Mutating a nanobody against an archaeal deoxynucleoside kinase

Target, deoxynucleoside kinase from a Candidatus Woesearchaeota archaeon: MLIYLSGPHGAGKTTLVQQLLHSNPKDLAVYPEDGFTFPKVEQPYYERLKAKLLRYYFESLDQGKQDQAGKVLLCNRCVYDSDAYINAYYSLGWINKKEKDDLQAIEELVFPSKPEAAIILNPSLGTLKKQLHHRWNQGTIKWNEENSDYLQAAHDAFQQLCQETIVSASLLYLTDETLEEKVNLIWDWLSSVRKVEKKESQCQR

Starting nanobody and first reference, numbered sequentially: DVQLQASGGGSVQAGGSLRLSCVASQNINSIIMEGWYRQVPGSQRERVALIFWTFAHAAGSVEGRFTISRDNAKNSIYLQMNNLKPEDSAVYYCRAFGYTVYWGQGTQVTVSS

Every structure and outcome here is a computed prediction, not a laboratory measurement.

1. What happens if we mutate the binder's alanine 58 to glycine in CDR2 and glycine 98 to asparagine in CDR3? Ala58 grazes target Lys65, and the Gly98 backbone hydrogen-bonds to target Lys50. Prediction: The mutant comes out far behind, with no reliable placement on the target. Altered loop flexibility could be responsible, but neither mutation can be blamed alone.

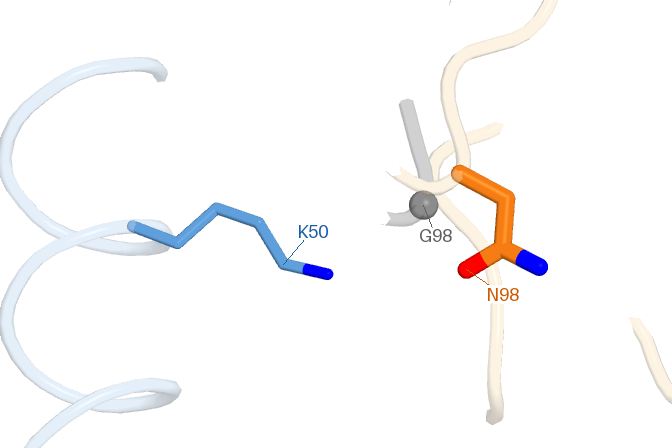
Glycine 98 to asparagine near target Lys50, with the old residue gray, the new orange and the target blue. Throughout, dashed lines are the polar contacts of just the one model drawn; the text goes by what most predictions agree on, which may be fewer bonds.

2. How about glycine 98 to leucine with tyrosine 99 to methionine? Gly98 bonds to target Lys50, while Tyr99 rests against target Tyr46. Prediction: This pair is expected to hurt greatly. No dependable complex emerges, so contacts cannot tell us why.

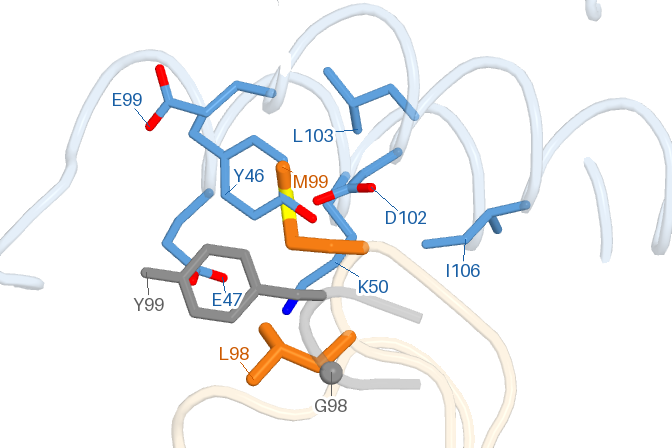
Tyrosine 99 to methionine and glycine 98 to leucine, overlaid near target Tyr46 and Lys50.

3. Suppose CDR2 takes phenylalanine 52 to serine and tryptophan 53 to arginine? Phe52 touches target Phe36, Leu54, Arg55 and Phe58; Trp53 meets target Phe36 and Pro39. Prediction: This is a much poorer predicted binder, of uncertain placement. Polar side chains probably cover this largely hydrophobic patch less well than aromatic rings.

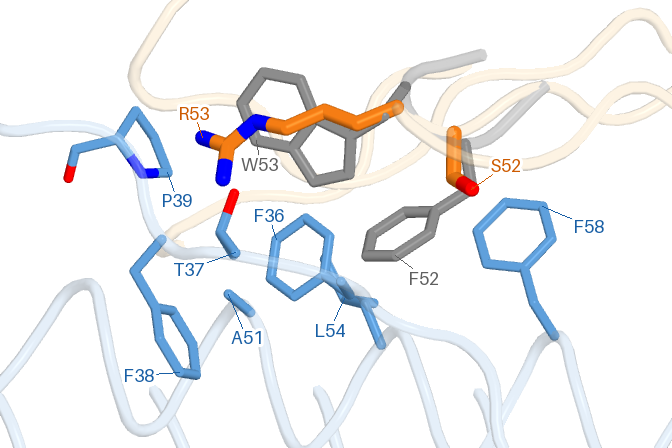
Phenylalanine 52 to serine and tryptophan 53 to arginine, overlaid near target Phe36, Pro39 and Phe58.

4. What follows from alanine 56 to valine and tyrosine 99 to valine? Ala56, in CDR2, has no consistent partner; Tyr99 leans on target Tyr46. Prediction: The mutant comes out ahead and becomes the reference. Val56 still lacks a partner, and Val99 only brushes target Tyr46, Asp102 and Ile106. Binder Trp53 gains target Thr37, while binder His57 loses its hydrogen bond to target Lys65. These contacts do not readily explain the gain.

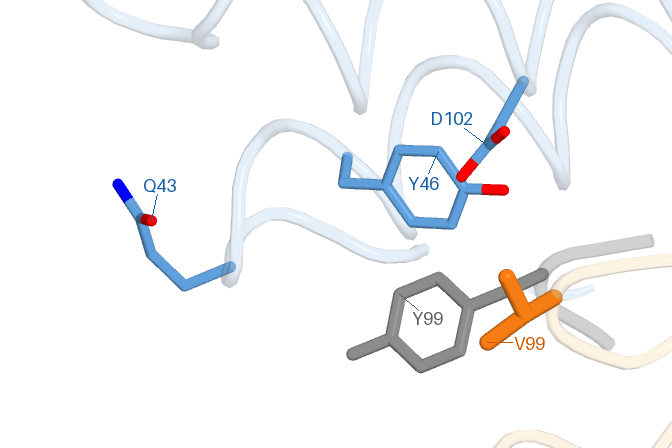
Tyrosine 99 to valine beside target Gln43, Tyr46 and Asp102.

5. How do leucine 50 to glutamine, phenylalanine 55 to leucine and phenylalanine 97 to tryptophan fare? In CDR2, Leu50 contacts target Tyr57 and Phe58, and Phe55 contacts target Phe36, Phe38, Phe58 and Asp62. In CDR3, Phe97 meets target Leu54, Ile106 and Val110. Prediction: They are predicted to diminish binding sharply, leaving no settled arrangement. Reshaping several hydrophobic contacts at once may spoil the fit.

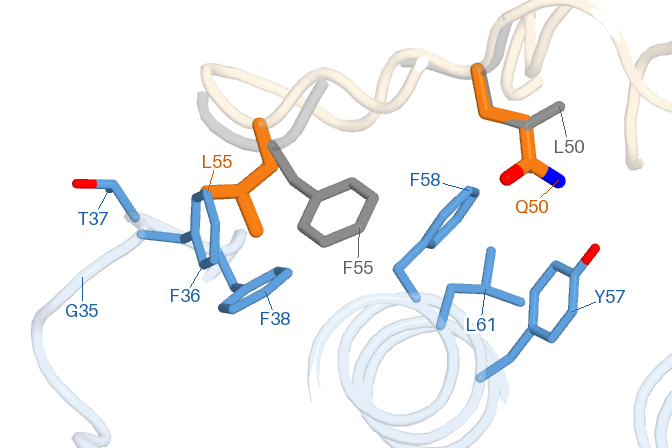
Phenylalanine 55 to leucine and leucine 50 to glutamine, overlaid near target Phe36, Tyr57 and Phe58.

6. What about isoleucine 32 to tryptophan in CDR1, with glycine 98 to asparagine? Ile32 touches target Leu54, and Gly98 bonds to target Lys50. Prediction: The pair is expected to help, and both enter the reference. Trp32 spans target Leu54 and Phe58. Asn98 gives up the bond and skims target Ile106 and Leu109, while binder Val99 settles against target Asp102 and Ile106. The large ring plausibly covers more hydrophobic surface, though its contribution is not isolated. Asn98, also in mutant 1, is evidently acceptable here.

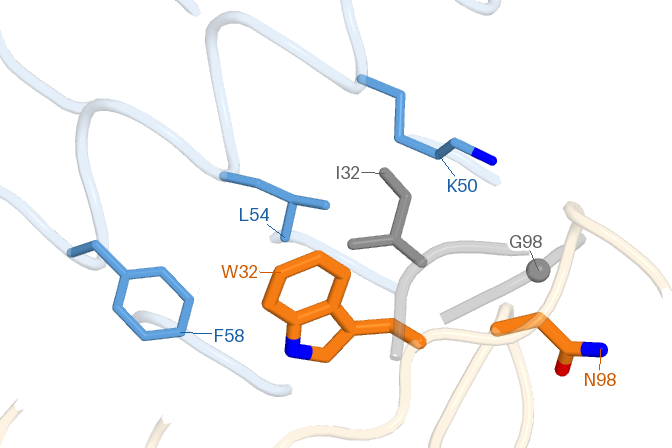
Isoleucine 32 to tryptophan and glycine 98 to asparagine with target Lys50, Leu54 and Phe58.

7. Where do phenylalanine 52 to lysine and histidine 57 to tyrosine lead? Phe52 now lies against target Phe38, Leu54, Arg55 and Phe58, and His57 against target Leu61 and Lys65. Prediction: The mutant falls far behind and cannot be placed with confidence. Lysine's positive charge probably sits badly among hydrophobic residues and an arginine.

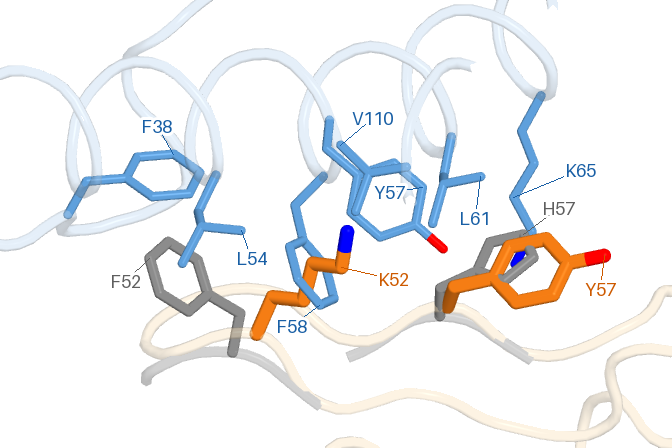
Phenylalanine 52 to lysine and histidine 57 to tyrosine, overlaid near target Phe58, Leu61 and Lys65.

8. What if we combine tryptophan 53 to arginine, histidine 57 to asparagine and valine 99 to tryptophan? Their respective target partners are Pro39; Leu61 and Lys65; and Asp102 and Ile106. Prediction: Expected binding drops steeply, with no trustworthy structure. Losing the ring at 53 or adding bulk at 99 could contribute.

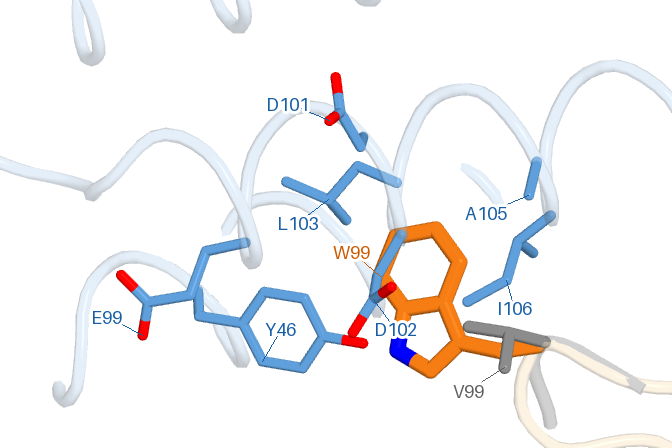
Valine 99 to tryptophan, overlaid near target Tyr46, Asp102 and Ile106.

9. And glutamate 34 to arginine with phenylalanine 52 to glutamate? Glu34, in CDR1, hydrogen-bonds to target Tyr57; Phe52 contacts target Phe38, Leu54, Arg55 and Phe58. Prediction: We get a far poorer predicted binder whose position is unresolved. Likely costs are a lost hydrogen-bond acceptor and a charge on the hydrophobic patch.

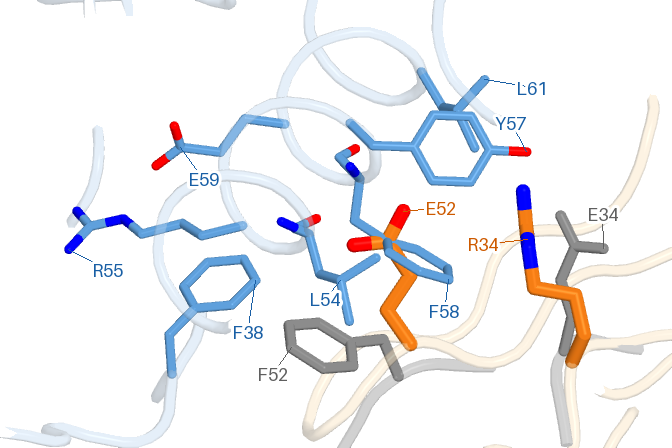
Phenylalanine 52 to glutamate and glutamate 34 to arginine, overlaid near target Leu54, Tyr57 and Phe58.

10. What comes of serine 30 to threonine, leucine 50 to proline and arginine 95 to tyrosine? Ser30 in CDR1 grazes target Lys50, Leu50 rests on target Tyr57 and Phe58, and Arg95 in CDR3 brushes target Tyr57 and Leu109. Prediction: Together they are expected to hurt severely, and no clear binding mode appears. Proline may distort the strand leading into CDR2.

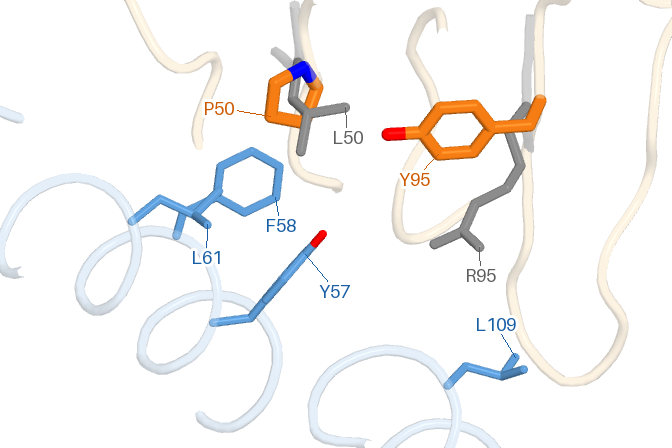
Leucine 50 to proline and arginine 95 to tyrosine, overlaid near target Tyr57, Phe58 and Leu109.

11. How does CDR2 respond to phenylalanine 55 to tyrosine, histidine 57 to isoleucine and alanine 58 to proline? Phe55 touches target Phe36, Phe58 and Asp62. His57 meets target Leu61 and Lys65, and the Ala58 backbone hydrogen-bonds to that lysine. Prediction: The mutant is predicted to boost binding and becomes the reference. Tyr55 nestles among target Phe36, Phe38 and Phe58 and hydrogen-bonds to the backbone of target Thr37. Ile57 contacts target Phe58, Leu61 and Asp62, and Pro58 keeps the backbone bond, although binder Trp32 and Leu50 lose some packing. Isoleucine may suit the helix's hydrophobic face, and proline may steady the loop.

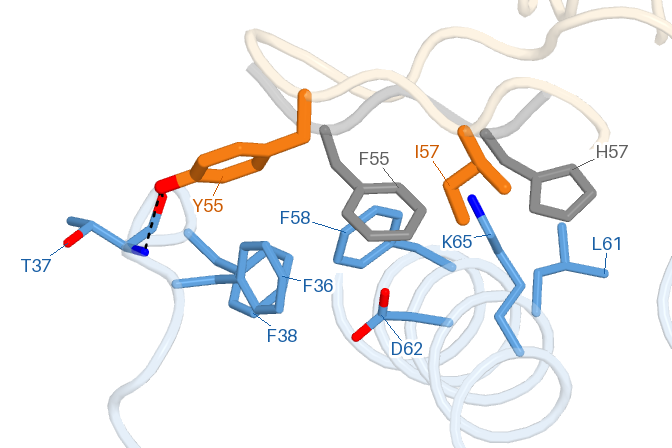
Phenylalanine 55 to tyrosine and histidine 57 to isoleucine with target Thr37, Phe58 and Leu61.

12. What would phenylalanine 52 to leucine and isoleucine 57 to threonine do? Both old residues touch target Phe58 and Leu61; Phe52 also reaches target Tyr57, and Ile57 target Asp62. Prediction: The mutant comes out behind. Leu52 meets target Phe38, Leu54 and Phe58, while Thr57 keeps only target Phe58 and Leu61. Binder Trp53 loses target Leu54 and Arg55. The smaller side chains probably fill this surface less snugly.

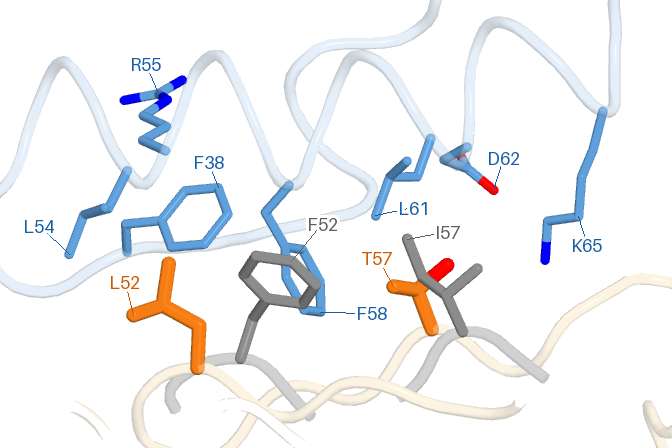
Phenylalanine 52 to leucine and isoleucine 57 to threonine with target Phe38, Phe58 and Leu61.

13. Suppose we mutate phenylalanine 52 to serine, asparagine 98 to glycine and valine 99 to tryptophan? Phe52 contacts target Tyr57, Phe58 and Leu61, Asn98 skims target Ile106 and Leu109, and Val99 meets target Asp102 and Ile106. Prediction: Modelled binding is greatly diminished, and the nanobody shifts. Gly98 regains its bond to target Lys50, and Trp99 hydrogen-bonds to target Tyr46 and Asp102. However, Ser52 retains only target Phe58, and binder Tyr55 loses its hydrogen bond. New CDR3 bonds apparently cannot offset a disrupted CDR2.

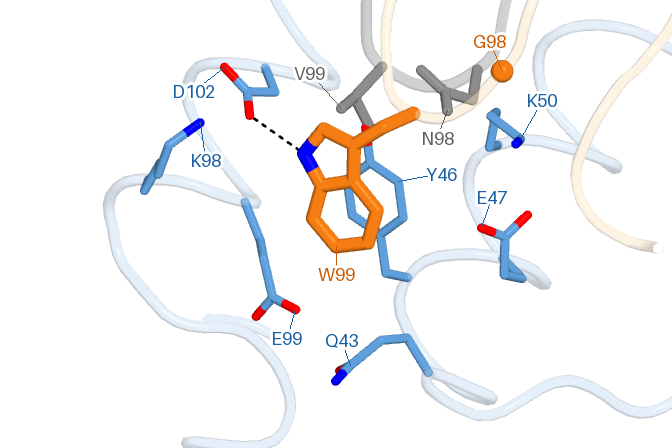
Valine 99 to tryptophan and asparagine 98 to glycine, overlaid near target Tyr46, Lys50 and Asp102.

14. What about leucine 50 to valine with tyrosine 55 to arginine? Leu50 now only grazes target Tyr57 and Leu61; Tyr55 engages target Phe36, Thr37, Phe38 and Phe58. Prediction: This is a poorer predicted binder. Val50 brushes target Leu61, and Arg55 keeps target Phe36 and Phe58 but loses Phe38 and the Thr37 bond. A charged group probably suits this aromatic cluster less well.

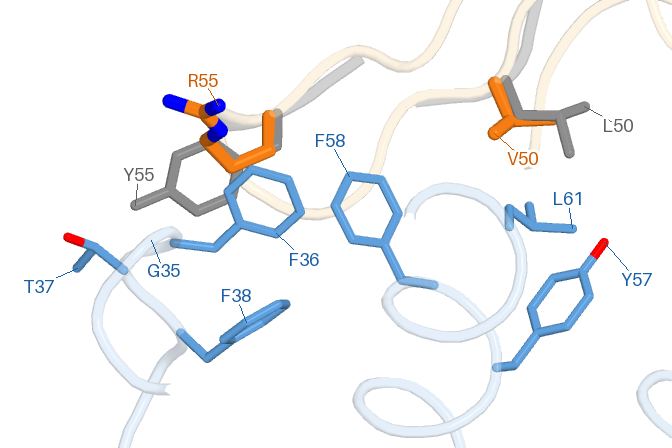
Tyrosine 55 to arginine and leucine 50 to valine with target Phe36, Thr37, Phe38 and Leu61.

15. What if leucine 50 to valine instead accompanies phenylalanine 52 to histidine and tyrosine 55 to phenylalanine? Leu50 skims target Tyr57 and Leu61, Phe52 contacts those and Phe58, and Tyr55 joins the target's aromatic cluster and Thr37. Prediction: The mutant comes out about level, so the reference stays. Val50 meets target Phe58 and Leu61, His52 meets target Phe38 and Phe58, and Phe55 keeps its neighbors without the hydrogen bond. That bond seems dispensable, and arginine looks the likelier liability in mutant 14.

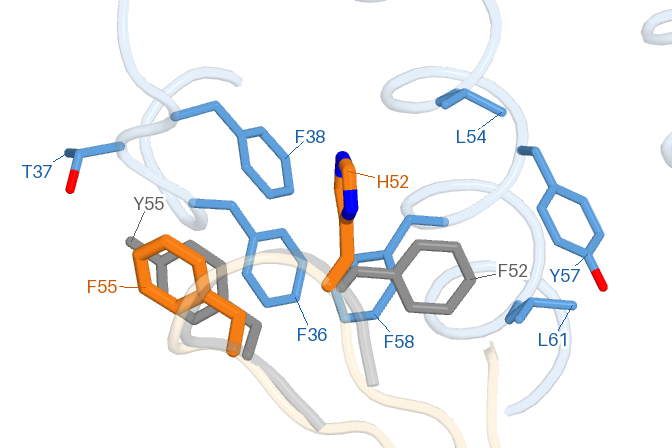
Tyrosine 55 to phenylalanine and phenylalanine 52 to histidine with target Phe36, Phe38 and Phe58.

16. How do phenylalanine 52 to tyrosine and tyrosine 55 to methionine compare? Phe52 touches target Tyr57, Phe58 and Leu61; Tyr55 engages target Phe36, Thr37, Phe38 and Phe58. Prediction: Expected binding is essentially unchanged, and the reference stands. Tyr52 contacts target Phe38, Leu54, Arg55 and Phe58 and hydrogen-bonds to the backbone of target Ala51. Met55 lies along target Phe36, Phe38, Phe58 and Glu59. A ring at 52 and a long nonpolar chain at 55 apparently preserve enough packing.

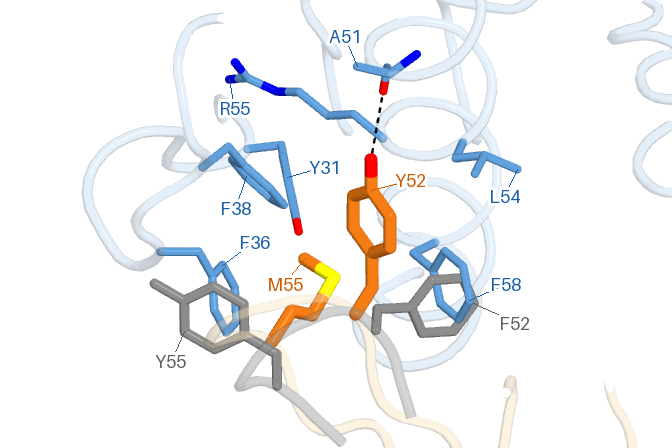
Phenylalanine 52 to tyrosine and tyrosine 55 to methionine with target Phe38, Ala51 and Phe58.

The best design is mutant 11, a far better predicted binder than the start, carrying Trp32, Tyr55, Val56, Ile57, Pro58, Asn98 and Val99: DVQLQASGGGSVQAGGSLRLSCVASQNINSIWMEGWYRQVPGSQRERVALIFWTYVIPAGSVEGRFTISRDNAKNSIYLQMNNLKPEDSAVYYCRAFNVTVYWGQGTQVTVSS

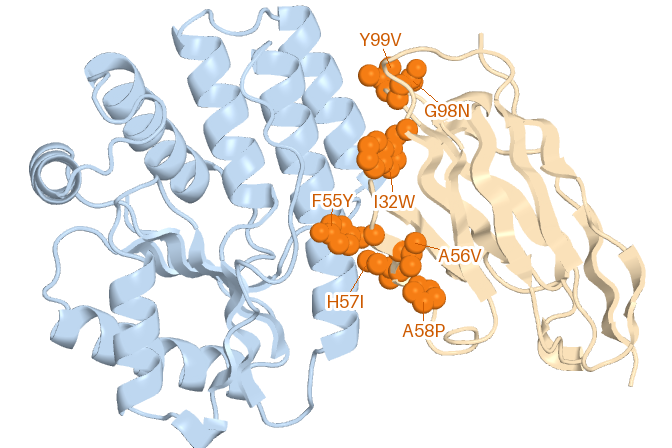
The final complex, target pale blue and binder pale orange, with side chains that differ from the start as orange spheres.

What, then, does this target want? The predictions favor hydrophobic cover for its Phe36 to Pro39 loop and the helix bearing Leu54, Phe58 and Leu61. The binder's CDR2 supplies most of it: an aromatic ring at 52, tryptophan at 53, tyrosine, phenylalanine or methionine at 55, and isoleucine at 57, assisted by Trp32 in CDR1. Binder Phe97, Val99 and Val101 add nonpolar contact along the target helix from Asp102 to Val110. Polar links complete the interface: binder Glu34 bonds to target Tyr57, while target Lys65 takes a backbone hydrogen bond with binder Pro58 and a salt bridge with framework Glu63.

The predictions disfavor serine or charged residues at binder position 52 and, more tentatively, leucine there, arginine at 53 or 55, glutamine or proline at 50, and tryptophan at 99. Because every mutant combines mutations, each of these preferences remains an inference.